# Minibinder design against a RelE/ParE family toxin

The target is a type II toxin-antitoxin system RelE/ParE family toxin from Xanthomonadaceae.

Target sequence: MTLQLARRALELGELPAMGKRLERYRPADVRELLERPYRLIYRVTQTQVEILTVLHYRQLMPADLADLHD

Starting binder: QREPSKVISDLLRLLFRLERESPSPERKEAFVRFIERKVERYEGKVGVFNLNDPNAPEKLLLAIVRNLIRSFLRQ

Predicted structure:
Amino acid sequence: MTLQLARRALELGELPAMGKRLERYRPADVRELLERPYRLIYRVTQTQVEILTVLHYRQLMPADLADLHD
Amino acid sequence: QREPSKVISDLLRLLFRLERESPSPERKEAFVRFIERKVERYEGKVGVFNLNDPNAPEKLLLAIVRNLIRSFLRQ
């Protein structure tokens, strides 16, 4: 499970938009990669990727982007 | 450079073992220190990387593993 998340996430360097965009954090482009039971939460800009956190499937998503930190 | 480096392969193997085993607190701390030493090579800047960074695969993996440690191994 954890290993599979890491393998999928290695593709982010080439495919930063592969994750599902989370509309609640607009205008920021925050996305998730789902690999049960984990969710990798990351932010995309034109030139960078920022890994925000990894959550368990059952954890509640914070309302404020500032609460997504490692 | 797009292929997993020896560091990436070692990290994935260690992560696999940690996931399958219930390591003692001492082994968890040793793994955490190993990750922190690798992160120090980038002056702690592994969570944000440019898309054209040749070290992006290693930085990405280290950032993910560090987050997993914080979320799941500190319990």

All structures and binding outcomes here are computed rather than measured.

## The target's N-terminal helix and strand edge

Assuming the binder acquires Glu19Asn/Val48Asn/Phe72Met, the complex is predicted to be less stable. In the starting design, Glu19 hydrogen-bonds to target Thr2, Val48 rests against target Gln48 and Glu50, and Phe72 has no lasting contact. The variant cannot be placed reliably on the target, so the cause is unclear, and the starting design remains the baseline.

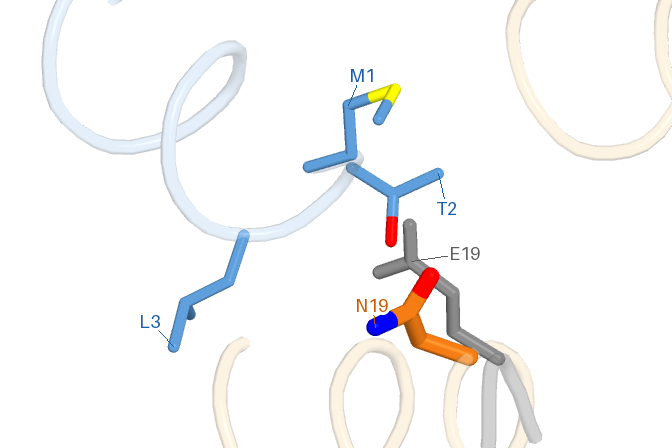
Glu19Asn near target Met1, Thr2 and Leu3, with the old side chain gray, the new one orange and the target's residues blue. These views use one predicted model apiece and draw its polar contacts as dashes; only those that persist from model to model count as bonds in the text.

The Leu12Phe/Gly47Asn change seems to help predicted binding and becomes the baseline. In the binder's first helix, Leu12 touches target Leu3, whereas the larger Phe12 meets Ala6. Asn47 retains glycine's backbone hydrogen bond to target Ile51. Binder Glu19 lets go of target Thr2, while binder Glu3 gains a salt bridge to target Arg7. Either swap could be responsible.

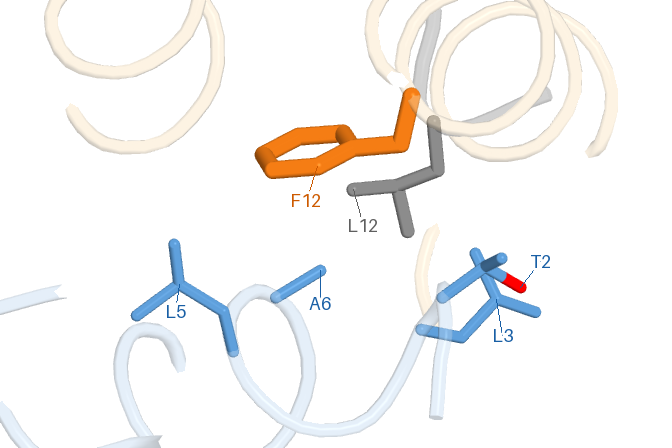
Leu12Phe near target Thr2, Leu3, Leu5 and Ala6, with the old binder laid onto the new pose.

The Phe49Val/Pro57Gly/Asn67Ala variant shows better modelled binding, and all three swaps carry forward. In the binder's strand, Val49 gives up the ring's contacts with target Val49 and Ile51 but preserves backbone pairing. Gly57, like the proline, only grazes target Leu10. Ala67, in the third helix, still meets target Thr53 and Val54, where a small nonpolar group may fit better than an amide. The gain comes despite losing the salt bridge to target Arg7.

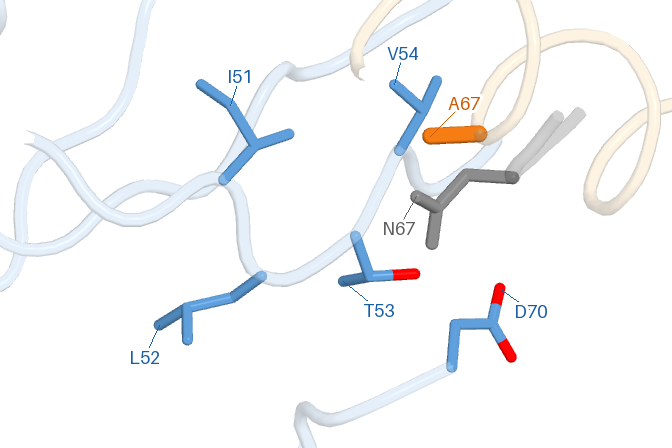
Asn67Ala beside target Ile51, Thr53 and Val54.

Given Val32Leu/Asn50Asp/Leu61Gln, the variant is expected to surpass the baseline by a wide margin, and replaces it. Binder Leu61 touches only target Ala6, while Gln61 lies along Ala6, Ala9 and Leu10 and hydrogen-bonds to the Ala6 backbone. That mix of packing and polar anchoring plausibly contributes, though no variant isolates it. Asp50 loses asparagine's hydrogen bond to target Gln48, position 32 stays off the interface, and the salt bridge to target Arg7 returns.

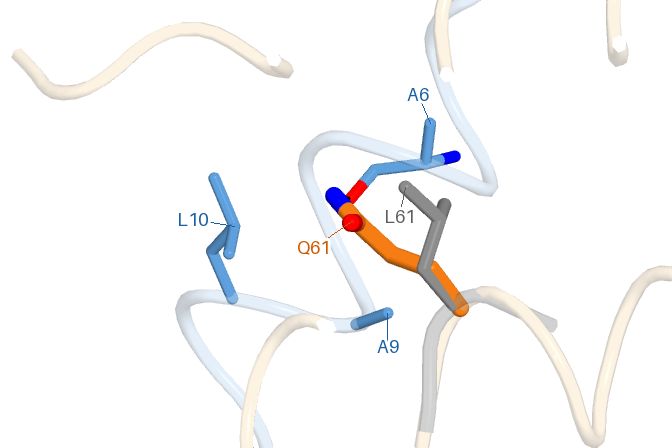
Leu61Gln against target Ala6, Ala9 and Leu10.

## The hydrophobic face between helix and sheet

For this binder, Phe16Val/Val48Ile/Ile64Leu greatly hinders predicted binding, so the baseline stands. Binder Phe16 spans target Thr2 and Tyr38, but valine reaches only Thr2. Ile64 sits among target Ala9, Leu40 and Ile51, whereas leucine keeps Leu40 and trades the others for Leu5. Ile48 has the same partners as valine, which points toward the other two swaps.

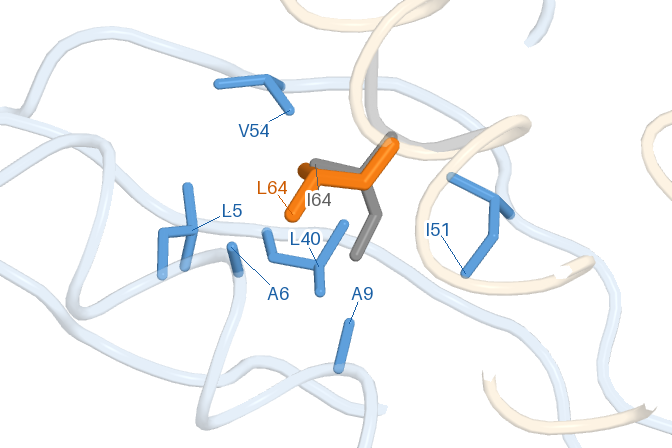
Ile64Leu among target Leu5, Ala9, Leu40 and Ile51.

If Arg13Gly/Phe16Val/Ile64Leu is introduced, the computed verdict is severe impairment. Val16 again misses target Tyr38, and Leu64 again leaves target Ala9 and Ile51. Gly13 also removes arginine's contact with target Leu3, and its flexibility may loosen the binder's first helix.

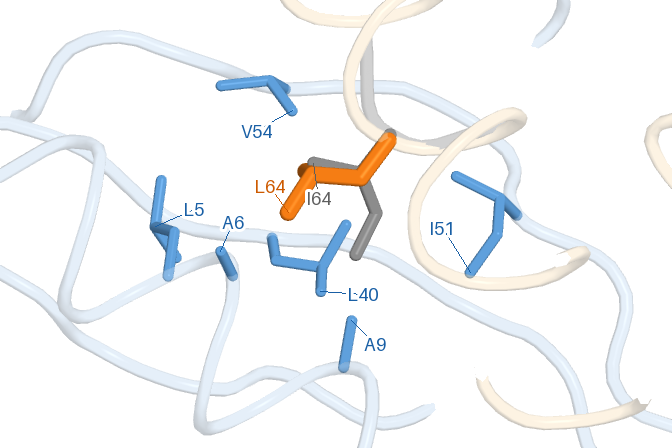
Ile64Leu with target Leu5, Ala6, Ala9, Leu40 and Ile51.

With Phe16Val/Leu60Ile/Ile64Leu, the complex is expected to be less stable. Ile60 keeps leucine's contacts with target Leu12, Val49 and Ile51 and adds Ala9. Leu64 holds on to target Ala9 this time, perhaps softening the loss, but still misses Ile51, and Val16 falls short of target Tyr38.

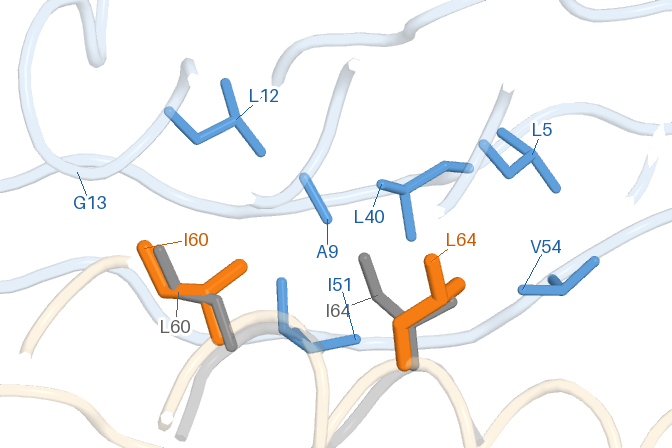
Leu60Ile and Ile64Leu among target Ala9, Leu12, Leu40 and Ile51.

The Phe12Tyr/Gln61Met change seems to hurt modelled binding. Tyr12 retains the ring's contacts with target Leu5 and Ala6 and adds Thr2. Met61 covers the same residues as glutamine but cannot donate its hydrogen bond to the target's Ala6 backbone. That loss may matter, although the new hydroxyl or the broken salt bridge to target Arg7 could also contribute.

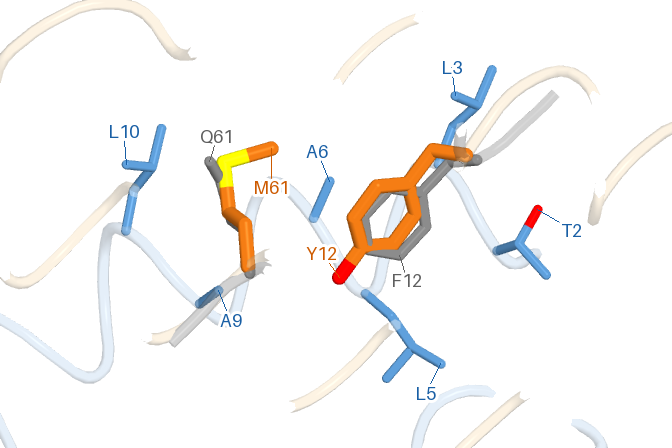
Phe12Tyr and Gln61Met near target Thr2, Leu5, Ala6, Ala9 and Leu10.

## The strand and the patch around target Tyr38

The Arg2Phe/Ser9Thr/Val48Trp variant shows poorer predicted binding. Binder Phe2, like arginine, only brushes the target, and Thr9 keeps serine's contact with target Leu3. Trp48 finds no partners beyond valine's, the polar target residues Gln48 and Glu50. The added bulk seems to buy little, while binder Glu3 and Pro4 fit less closely against target Arg7.

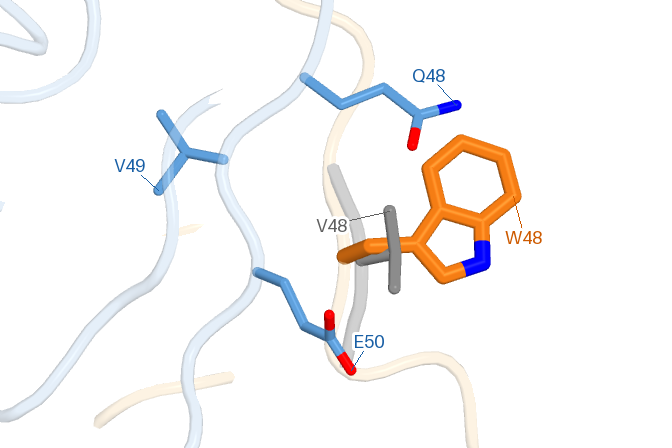
Val48Trp over target Gln48, Val49 and Glu50.

Given Phe16Val/Ser22Pro, the variant is expected to fall short of the baseline. Binder position 22 lies in a loop and has no lasting target contact as either residue. Losing the Phe16 ring's contact with target Tyr38 is the likelier cause, and a new hydrogen bond from binder Glu19 to that tyrosine apparently does not compensate.

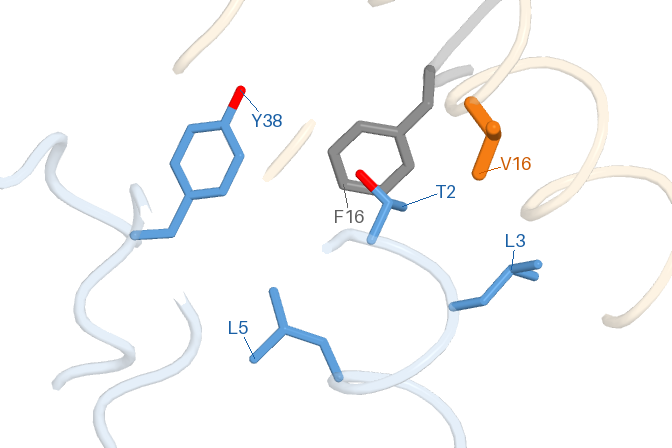
Phe16Val near target Thr2, Leu3, Leu5 and Tyr38.

For this binder, Ser9Ala/Val48Ile/Leu60Ile is roughly neutral for predicted binding and is not adopted. Binder Ala9 still touches target Leu3, Ile48 still lies over target Gln48 and Glu50, and Ile60 trades target Val49 for Ala9 while keeping Leu12 and Ile51. These positions appear to tolerate modest changes in shape.

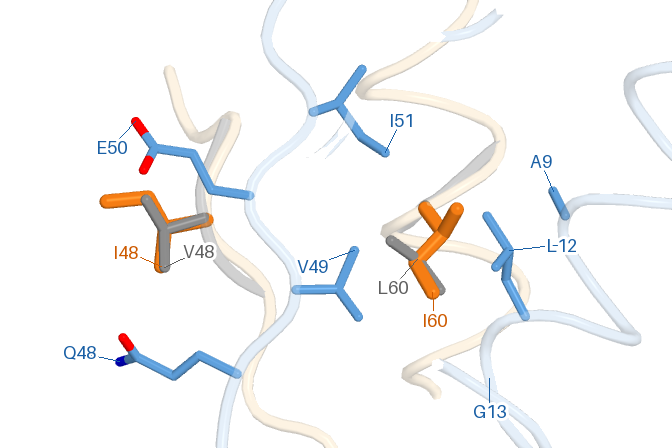
Leu60Ile and Val48Ile near target Ala9, Leu12, Gln48, Glu50 and Ile51.

If Phe16Val/Leu60Ile is introduced, the prediction is weaker binding. Val16 lacks the contact with target Tyr38, and Ile60 gains target Ala9 but loses Ile51. Since Leu60Ile is tolerated in the preceding variant, suspicion falls mainly on the missing ring.

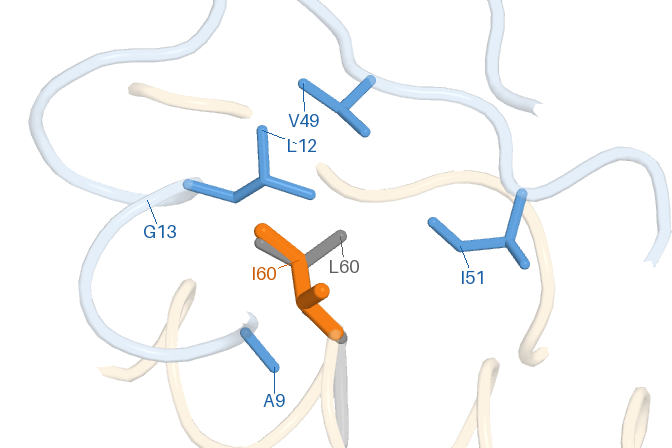
Leu60Ile among target Ala9, Leu12, Val49 and Ile51.

## The binder's loops and flanking helices

Assuming the binder acquires Glu3Lys/Ile8Leu/Leu51Phe, the modelled complex is far less stable. Lys3 puts a positive charge where glutamate pairs with target Arg7, and the contact disappears. Leu8 loses isoleucine's faint touch on target Ala6. Loop residue Phe51 keeps its backbone bond to target Thr47 but trades Gly13 for Gln46. The charge reversal is a plausible cause, though untested alone.

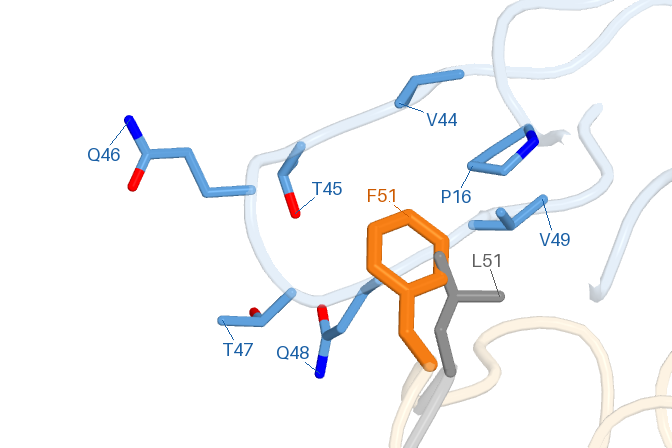
Leu51Phe near target Pro16, Gln46, Thr47, Gln48 and Val49.

The Phe16Ala/Val48Ile/Leu60Ile change seems to hurt predicted binding. Ala16 makes a backbone hydrogen bond to target Thr2 but loses the ring's packing against Thr2 and Tyr38. Both isoleucines keep the old contacts and also occur in the neutral variant, again implicating position 16.

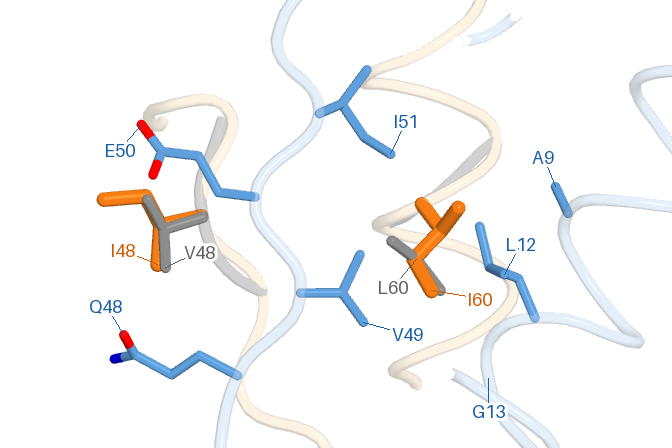
Leu60Ile and Val48Ile with target Ala9, Leu12, Gln48, Val49, Glu50 and Ile51.

The Ile64Leu/Ile69Val variant shows poorer computed binding. Binder position 69 stays clear of the target, while Leu64 exchanges target Ala9 and Ile51 for Leu5. With Phe16 intact here, the result suggests that isoleucine's branching suits this pocket better, though an indirect effect of Val69 remains possible.

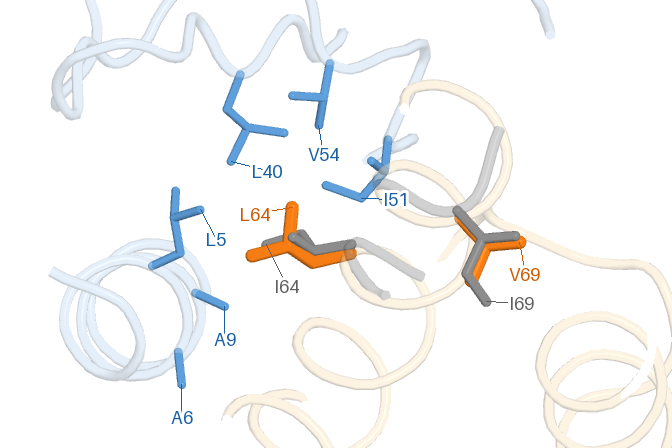
Ile64Leu and Ile69Val, with target Leu5, Ala9, Leu40 and Ile51.

Given Arg2Leu/Phe72Tyr/Arg74Asn, predicted binding falls far short of the baseline. Binder Leu2 only skims the target's helix, and Tyr72 hydrogen-bonds to target Tyr38 in place of phenylalanine's packing. Short, neutral Asn74 loses both arginine's salt bridge to target Asp70 and its hydrogen bond to the Val54 backbone, probably a substantial cost.

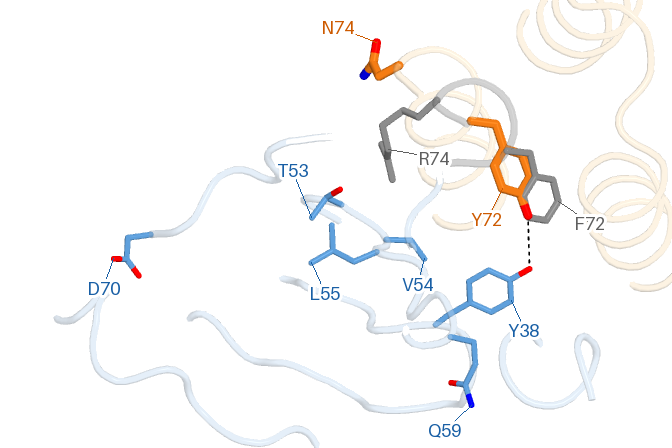
Arg74Asn and Phe72Tyr near target Tyr38, Val54 and Asp70.

For this binder, Pro4Ile/Phe16Ile/Ala63Asn is predicted to hinder binding sharply. Ile4 loses proline's contacts with target Ala6 and Arg7, and the neighboring salt bridge goes too. Ile16 touches target Thr2 and Leu3 but misses Tyr38. Asn63 still meets target Ile51, bringing a polar amide to a greasy surface. Any of these could contribute.

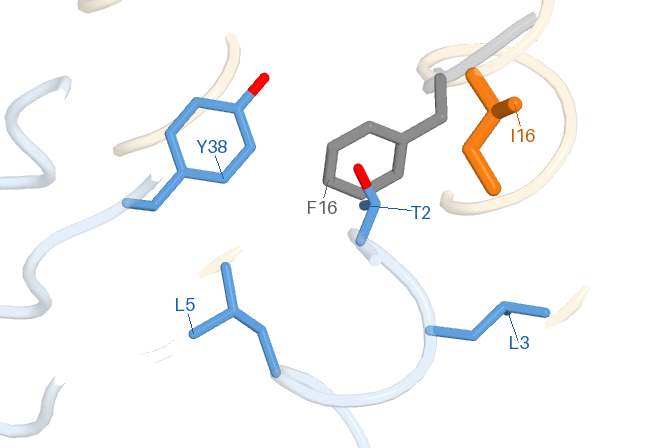
Phe16Ile near target Thr2, Leu3, Leu5 and Tyr38.

If Pro4Leu/Phe12Leu/Leu60Ile is introduced, the modelled verdict is a large impairment. Leu4 leaves the target and the salt bridge to target Arg7 breaks, suggesting that rigid proline positions this loop. Binder Leu12 trades target Leu5 for Leu3, and Ile60 gains target Ala9 but loses Val49 and Ile51.

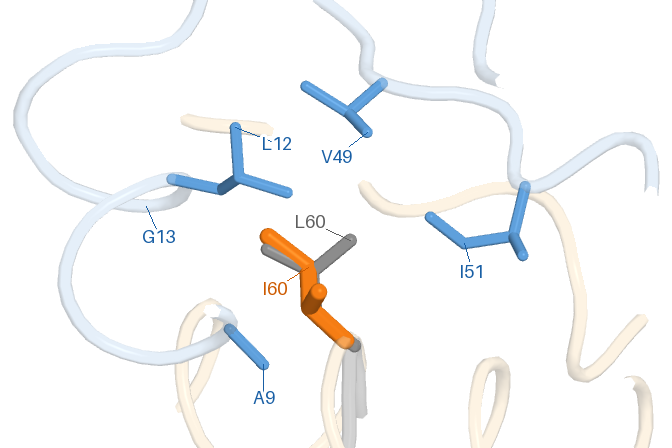
Leu60Ile near target Ala9, Leu12, Val49 and Ile51.

## The whole interface

The best design carries Leu12Phe/Val32Leu/Gly47Asn/Phe49Val/Asn50Asp/Pro57Gly/Leu61Gln/Asn67Ala. It is predicted to bind far better than the starting binder, with a confidently modelled interface.

Final sequence: QREPSKVISDLFRLLFRLERESPSPERKEAFLRFIERKVERYEGKVNVVDLNDPNAGEKLQLAIVRALIRSFLRQ

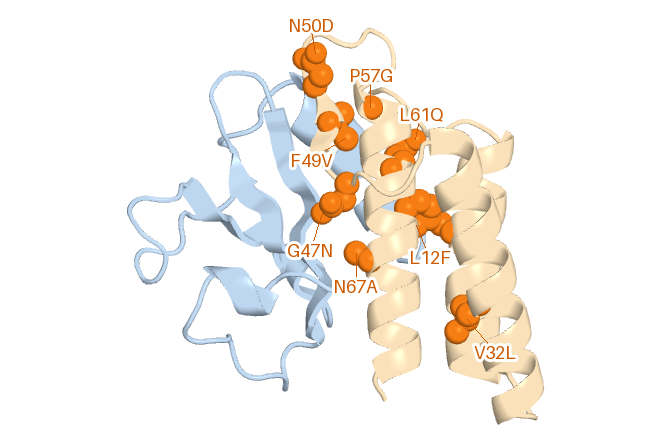
The final complex, with the target pale blue, the binder pale orange and side chains that differ from the start as orange spheres.

The predictions favor a binder that pairs its backbone with the target's strand edge through positions 47, 49 and 51 and covers the adjacent hydrophobic face. That means Ile64 among target Ala9, Leu40 and Ile51, leucine or isoleucine at 60, small alanines at 63 and 67, Phe12 over target Leu5 and Ala6, and Phe16 reaching target Tyr38.

Around this core, they favor Gln61 bonding to the target's Ala6 backbone, acidic Glu3 and rigid Pro4 facing target Arg7, and basic Arg74 facing target Asp70.

Smaller residues at binder position 16, leucine at 64, tryptophan at 48, replacing Pro4 and removing either charge pair are best avoided. All occur in variants with weaker predicted binding, though always alongside other swaps, and the evidence is most consistent for positions 16 and 64.